# Interface edits in an antibody Fv against a DUF2789 domain-containing protein

Target, a DUF2789 domain-containing protein from Oceanospirillaceae: MLYYDTEMQQLFKQLGLNDDPDSIDDFIEQNKIYTHELHIADAPCWSKSQSDFLRESIYYDSKWSDSIDELDIILRN

Starting Fv: VH: EVQLLESGPGLVKPSQTLSLTCTVSGGSISRRYFYWSWIRQHPGKGLEWIGYISSSGSTNYNPSLKSRVAMSVDTSKNQFSLTLSSVTAADTAVYYCARQNDEYQDFAIWGQGTLVTVSS VL: DIQMTQSPSSLSASVGDRVTIACRASQSIDDKLNWYQQKPGKAPKLLIYAADRLQSGVPSRFSGSGSGTDFTLTISSVRPEDFATYFCQQGYSTPLTFGQGTKVDIK

Predicted starting complex, target first:
């Protein structure tokens, strides 16, 4: 299990997901993205509202952009 | 808020190389879903896309200019640059840098533009 | 290369008029059509992306429609600040290309 900073935990809470480190680990392991060209917001694990939030946050360079970039990297490793 | 600003000489002599730099502030040049683009506008005419560079250095140039264009990115300075070699009067234009979105290839953020005049 | 043709090249309108501007692509570009407004001495400003999606901060009197080859920008009730030049741009394939522009003047 890896350390997750406060910003990553806040992102998971914003997405309506459990934000404790073990839950974050489980989510990442169950939802890896293997298709390089797939946009993170198009991953099958998201509800429509989660997908919309991610896409708009990236597009408008919101305060969530750093955390979403980190999640994108982690999901693809 | 992300802002872009062009810098470089406003006057270039024929046959020389035009060189411009775009400085990105209020955001990171390393964002995954964006390209960093140059667009020019000739006097009294439309807009011409010159090309883009990604934060990793991958480029895509307009075929009409490809033999004369080079772009570079310096992520440590949050900057990207354009060179256009062997310029003529036909290269006189306002040059814009812009952030290009990957999904729809739209340009939501533009620099203010800089006029480059090619004249002896 | 995908050619983008706007019509009309210019038009005159009174405040309160409904203004429509057409953009035609030389081949299908799906919904990859973006609209910009440009005032003298300023950079273009994105109004609409993906044919019909309103950019944040753009007034709701602006709307876009179309898909494939035929696209329309509409200003439902033109205001004094809307007198400008408007450009369409395809985002379907490189080289990215713009329409020649439509100048909207006060009548």
């Amino acid at each position: 299990m890896l350390y997750y900073d406060t910003e990553m935990q806040q992102l998971f809470k914003q997405l309506g997901l459990n934000d404790d480190p073990d839950s974050i680990d489980d989510f990442i392991e169950q939802n890896k993205i293997y298709t390089h060209e797939l946009h993170i917001a198009d991953a099958p694990c998201w509800s429509k509202s989660q997908s919309d939030f991610l896409r708009e946050s990236i597009y408008y360079d919101s305060k969530w952009s750093d955390s979403i970039d980190e999640l994108d990297i982690i999901l693809r490793n | 808020e992300v802002q872009l600003l062009e810098s470089g000489p406003g006057l270039v002599k024929p046959s020389q190389t035009l060189s411009l730099t775009c400085t990105v502030s209020g955001g990171s040049i390393s964002r995954r879903y964006f390209y960093w683009s140059w667009i020019r506008q000739h006097p009294g005419k439309g807009l011409e896309w010159i090309g883009y560079i990604s934060s990793s250095g991958s480029t895509n140039y307009n075929p009409s200019l490809k033999s004369r264009v080079a772009m570079s990115v310096d992520t440590s300075k949050n900057q990207f640059s354009l060179t256009l070699s062997s310029v003529t009067a036909a290269d006189t234009a306002v040059y814009y840098c812009a952030r290009q979105n990957d999904e729809y290839q739209d340009f939501a953020i533009w620099g203010q533009g800089t006029l480059v005049t090619v004249s002896s | 290369d995908i050619q983008m043709t706007q019509s009309p090249s210019s038009l005159s309108a009174s405040v309160g008029d409904r203004v429509t501007i057409a953009c035609r692509a030389s081949q299908s570009i799906d919904d990859k059509l973006n609209w910009y407004q440009q005032k003298p001495g300023k950079a273009p400003k994105l109004l609409i992306y993906a044919a019909d999606r309103l950019q944040s901060g753009v007034p709701s009197r602006f709307s876009g429609s179309g898909s494939g080859t035929d696209f329309t920008l509409t200003i439902s009730s033109v205001r004094p600040e809307d007198f400008a030049t408007y450009f369409c741009q395809q985002g379907y394939s490189t080289p990215l290309t713009f329409g020649q522009g439509t100048k909207v003047d006060i009548k």

Binder residues are labelled HC (heavy chain) or LC (light chain) and numbered sequentially along each chain, not by an antibody scheme. All structures and binding effects were predicted by computation, and none was measured.

The site was largely helical. In the starting model, CDR-H1 faced the target's acidic D61, D66, D69 and D72 and the surface formed by H39, I40 and I58. CDR-H3 reached target R55, Y59 and D61, while the LC met target Y59 and Y60. Each round made an edit to the running best and was judged against it.

## CDR-H1 and the base of CDR-H3

Round 1 introduced HC R31Y, replacing an arginine that formed salt bridges with target D61, D66 and D69 and rested against S65. Predicted binding was much weaker, and the variant could not be placed reliably on the target. A neutral ring probably could not stand in for a positive charge among these carboxylates.

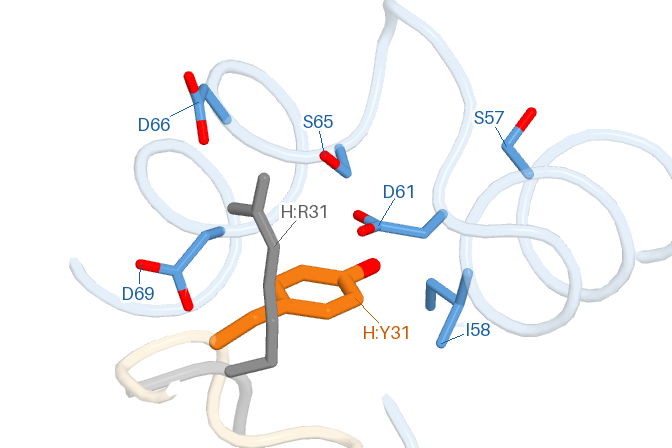
HC R31Y near target D61, S65, D66 and D69, with the old side chain in gray, the new one in orange and target residues in blue. Each close-up shows one of several predicted models, with close polar atoms joined by dashes; some don't hold up in repeat predictions, and the text doesn't count them.

In round 2, HC R32L replaced an arginine that formed a salt bridge with target D72, hydrogen-bonded to the H36 backbone and lay against R76. Predicted binding was improved, and the edit was carried forward. The leucine packed against target D69 and D72, and its backbone hydrogen-bonded to D69. Relief of repulsion from target R76 may have outweighed the lost polar contacts.

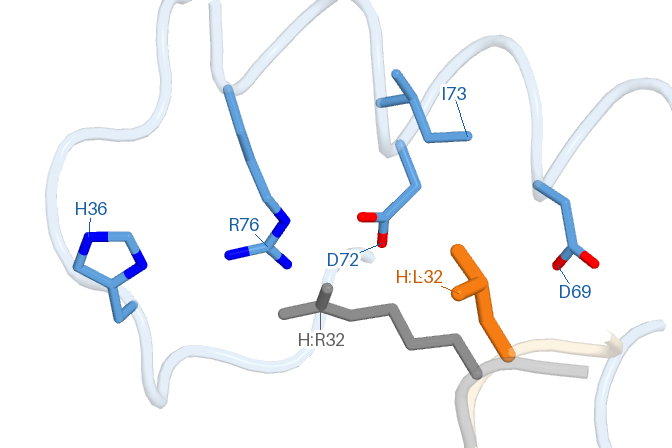
HC R32L with target H36, D69, D72 and R76.

Round 3 tested HC Y33W. The tyrosine lay against target H39, I40, I58 and D72 and hydrogen-bonded to D72, R76 and the I40 backbone. The edit was predicted to weaken binding. Tryptophan contacted target L38, H39, I58 and R76 but hydrogen-bonded only to D72, and HC R31 lost its salt bridge to target D61. The larger ring may have displaced the loop.

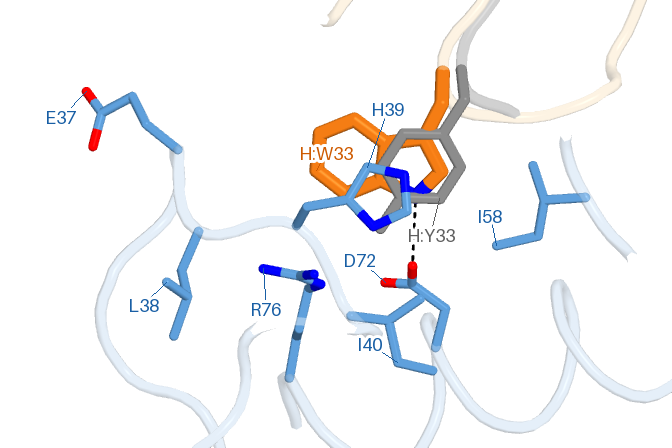
HC Y33W with target L38, H39, I58, D72 and R76.

HC Y33G, in round 4, removed the same tyrosine side chain from beside target I40 and I58. Predicted binding was greatly reduced, and no dependable bound structure emerged. Glycine probably left a gap and made the loop more flexible.

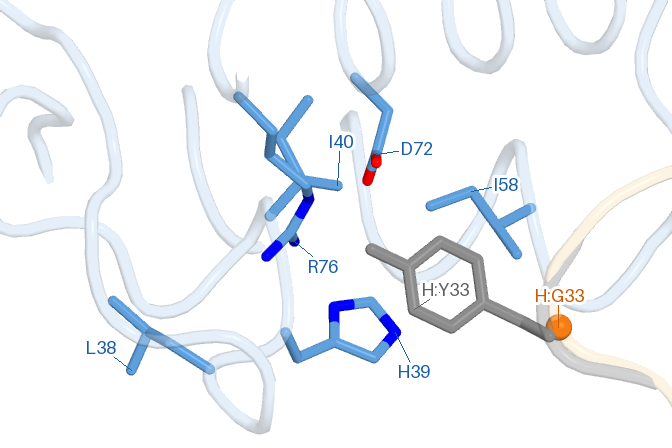
HC Y33G, overlaid on the earlier design's pose, with target H39, I40, I58 and D72.

Round 5 made HC R99Y in CDR-H3, where the arginine formed a salt bridge with target D61. Predicted binding was far weaker, and the binding geometry became uncertain. Loss of the charge pair was the likely cause, although the ring may also have fitted poorly.

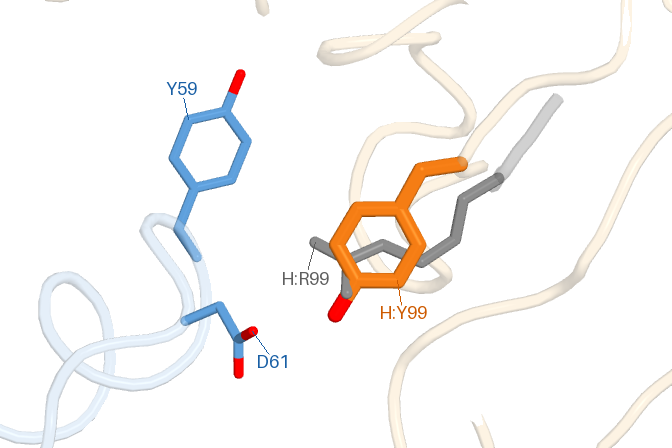
HC R99Y with target Y59 and D61.

In round 6, HC Y33K replaced the tyrosine that hydrogen-bonded to target D72 and R76. This was predicted to weaken binding sharply. Lysine touched target I58 and paired with D72, but sat near the positive R76. HC R31 and HC R99 also lost their salt bridges to target D69 and D61, respectively. The repulsion and these losses probably cost more than the new pair supplied.

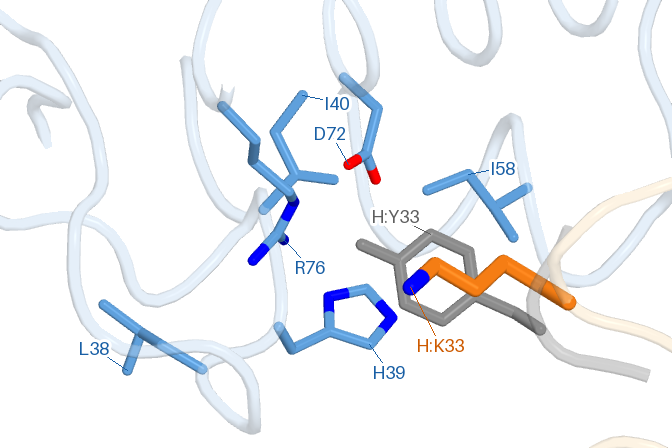
HC Y33K with target I58, D72 and R76.

Round 7 examined HC R31H, at the arginine paired with target D61, D66 and D69. Predicted binding was greatly reduced. Histidine still touched target S65 and hydrogen-bonded to D61 and D69, but formed no salt bridges. A shorter, mostly neutral side chain appeared to be a poor partner for this acidic cluster.

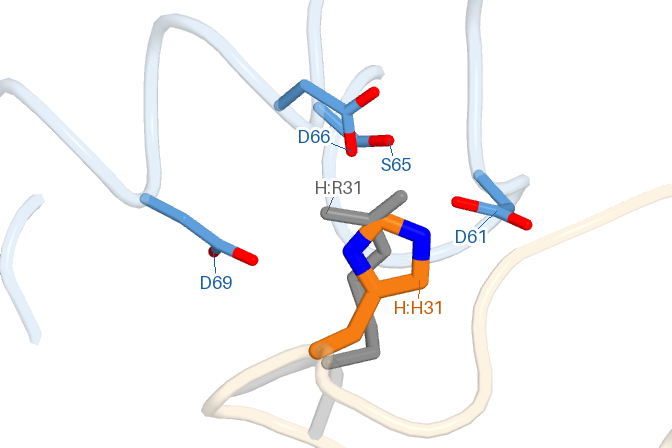
HC R31H with target D61, S65, D66 and D69.

HC R31D, in round 8, reversed the charge facing the same target aspartates. Predicted binding was much weaker, with no reliable placement of the Fv. Repulsion was likely, and the tyrosine, histidine and aspartate variants together pointed to a need for positive charge here.

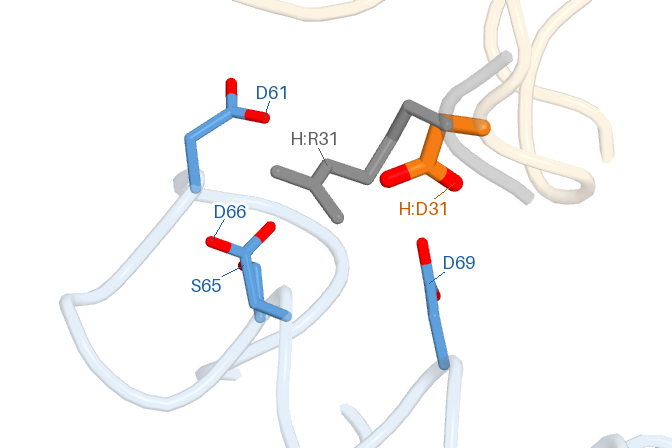
HC R31D, overlaid on the earlier design's pose, with target D61, D66 and D69.

Round 9 introduced HC Y33R in place of the ring that contacted target H39, I40, I58 and D72. Predicted binding was reduced. Arginine touched target I58 and formed salt bridges with D69 and D72, while HC R31 and HC L32 lost their bonds to target D69. The new side chain seemed to compete with its neighbours for that carboxylate.

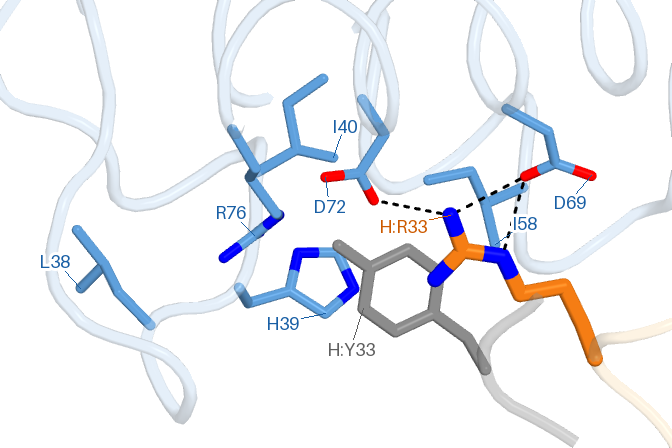
HC Y33R with target I58, D69 and D72.

In round 10, HC Y33N put a small amide where tyrosine had bonded to target I40, D72 and R76. Predicted binding was essentially unchanged, and the running best kept tyrosine. Asparagine touched only target I58, but HC E103, HC A108 and LC Q55 gained packing with target H39, Y59 and Y60, respectively. These gains may have compensated for the missing ring.

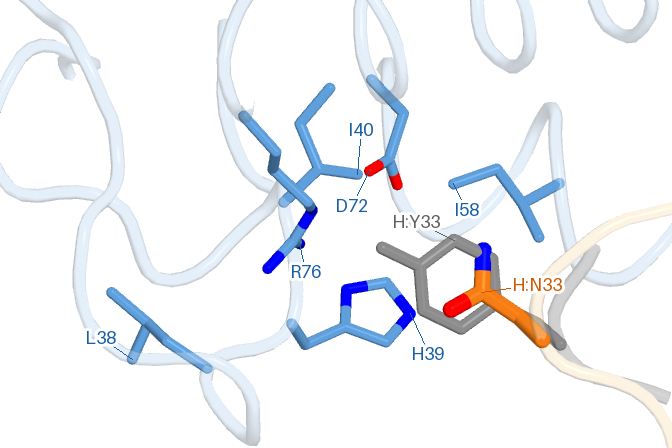
HC Y33N with target I40, I58, D72 and R76.

## The surroundings of target Y59

Round 11 tested HC D106L, at an aspartate that lay against target Y59 and hydrogen-bonded to it. Predicted binding was weaker. Leucine kept the packing but not the bond. HC N101 and HC Y104 also lost contact with target Y59, and LC S56 lost its bond to target Y60. The aspartate may have held target Y59 in position for the surrounding residues.

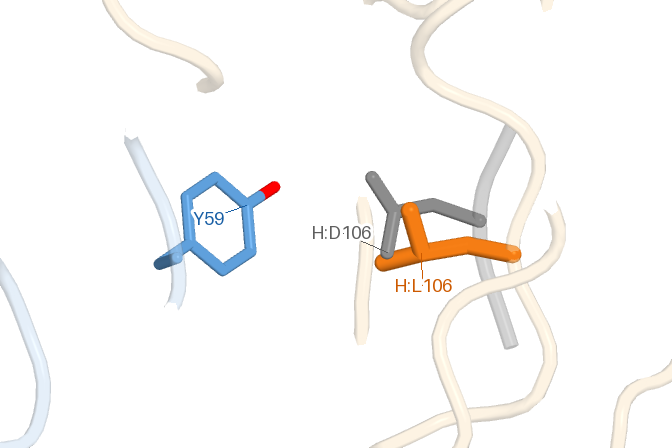
HC D106L with target Y59.

LC Y49W, in round 12, enlarged a framework residue that rested against target Y59. The edit was predicted to weaken binding. Tryptophan still touched target Y59, but HC Y104 no longer did, suggesting that the bulkier ring crowded this part of the interface.

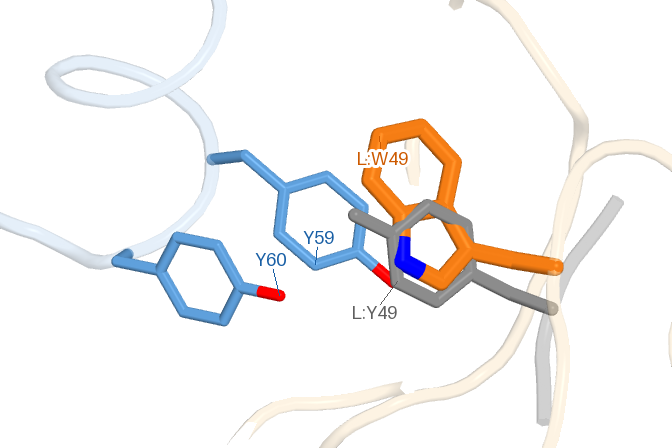
LC Y49W with target Y59 and Y60.

Round 13 made LC Y49F, removing the hydroxyl from the same neighbour of target Y59. Predicted binding was stronger, and this variant became the running best. Phenylalanine preserved the contact, and HC F34 gained packing with target Y59. A less polar ring of similar size may have been easier to bury, since the hydroxyl had made no bond to the target.

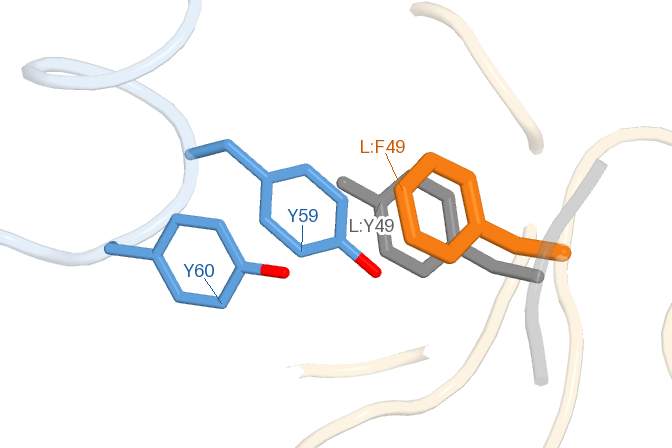
LC Y49F with target Y59 and Y60.

## CDR-H1 and the edge of CDR-H3

In round 14, HC Y33L replaced the tyrosine that packed with target H39, I40 and I58 and bonded to D72 and R76. Predicted binding was greatly reduced, and the modelled complex was too uncertain to interpret. Given that asparagine was tolerated, a branched, nonpolar side chain may have suited this partly charged site poorly.

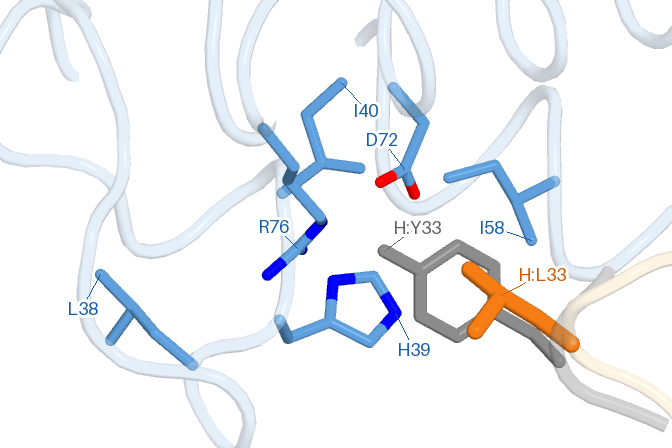
HC Y33L with target H39, I40, I58, D72 and R76.

Round 15 examined HC A108L, at an alanine that only grazed target Y59. Predicted binding was reduced. Leucine contacted target Y59 and Y60, and HC V2 reached target D61, but LC Q55 lost its hydrogen bond to target Y59. The added bulk may have disturbed the local fit despite the extra contacts.

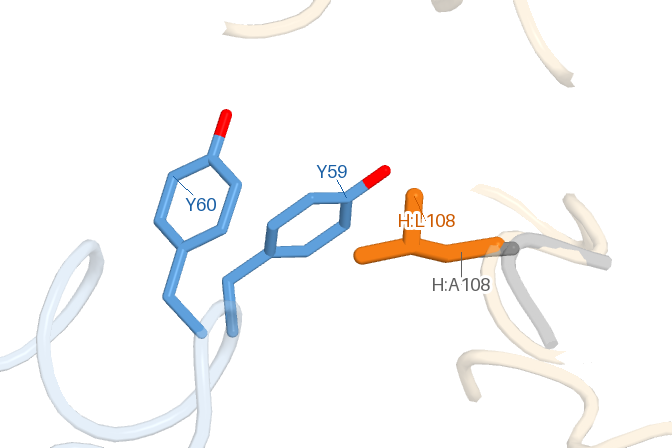
HC A108L with target Y59 and Y60.

HC L32G, in round 16, removed the leucine that lay against target D69 and D72 and bonded to D69 through its backbone. This was predicted to weaken binding severely. Glycine made no persistent contact. HC R31 let go of target S65 and D66, and HC Y33 lost its bond to the target I40 backbone. A side chain here probably both supplied packing and steadied the loop.

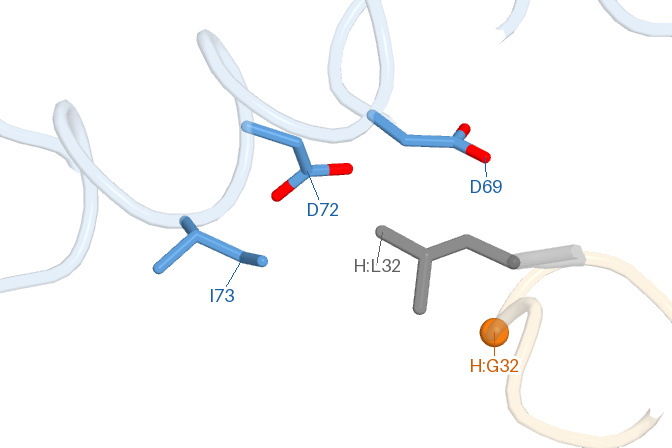
HC L32G with target D69, D72 and I73.

## CDR-L2 and target Y60

Round 17 introduced LC S56R. The serine touched target Y60 and hydrogen-bonded to it through its own backbone. Predicted binding was improved, and the edit was retained. Arginine kept these interactions and added a salt bridge to target E56. That charge pair was the likely source of the gain, which came even though HC R31 lost contact with target S65 and D66.

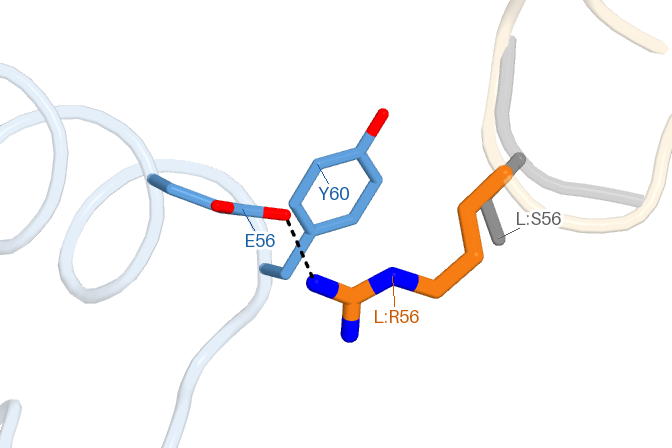
LC S56R with target E56 and Y60.

In round 18, LC Q55L replaced a glutamine that hydrogen-bonded to target Y59 and Y60. Predicted binding was about the same, so the running best kept glutamine. Leucine lay against both target rings, and this packing may have offset the lost hydrogen bonds.

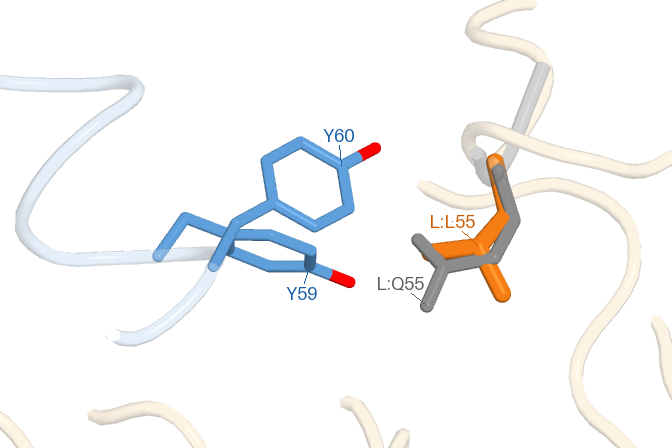
LC Q55L with target Y59 and Y60.

## The interface as a whole

The best design overall carried HC R32L and LC Y49F/S56R. Its predicted binding was much stronger than that of the starting Fv, and its interface was modelled with confidence.

Final Fv: VH: EVQLLESGPGLVKPSQTLSLTCTVSGGSISRLYFYWSWIRQHPGKGLEWIGYISSSGSTNYNPSLKSRVAMSVDTSKNQFSLTLSSVTAADTAVYYCARQNDEYQDFAIWGQGTLVTVSS VL: DIQMTQSPSSLSASVGDRVTIACRASQSIDDKLNWYQQKPGKAPKLLIFAADRLQRGVPSRFSGSGSGTDFTLTISSVRPEDFATYFCQQGYSTPLTFGQGTKVDIK

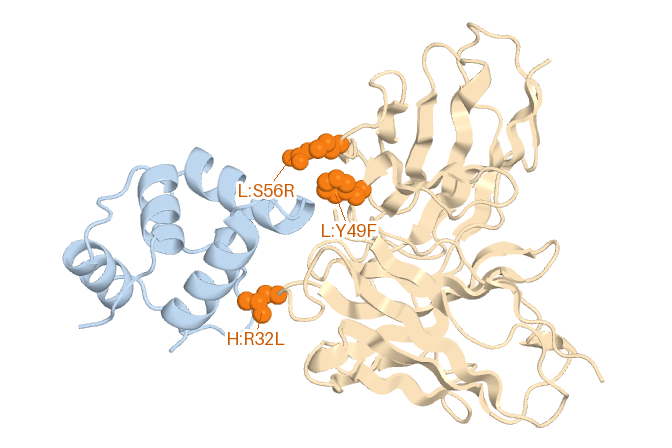
The final complex, with the target in pale blue, the binder in pale orange and the side chains from HC R32L and LC Y49F/S56R as orange spheres.

The predictions favored arginines opposite the target's acidic residues: HC R31 at D61 and D69, HC R99 at D61, and LC R56 at E56. Near target R76, they instead preferred neutral residues, with leucine at HC 32 and tyrosine or asparagine at HC 33. Around target Y59 and Y60, they favored phenylalanine at LC 49, a hydrogen-bonding aspartate at HC 106 and a small residue at HC 108, while LC 55 accepted glutamine or leucine.

They argued against removing the charge at HC 31 or HC 99, placing glycine at HC 32 or HC 33, and putting a basic residue, leucine or tryptophan at HC 33. Beside target Y59, they disfavored extra bulk at LC 49 and HC 108, even where it added contacts.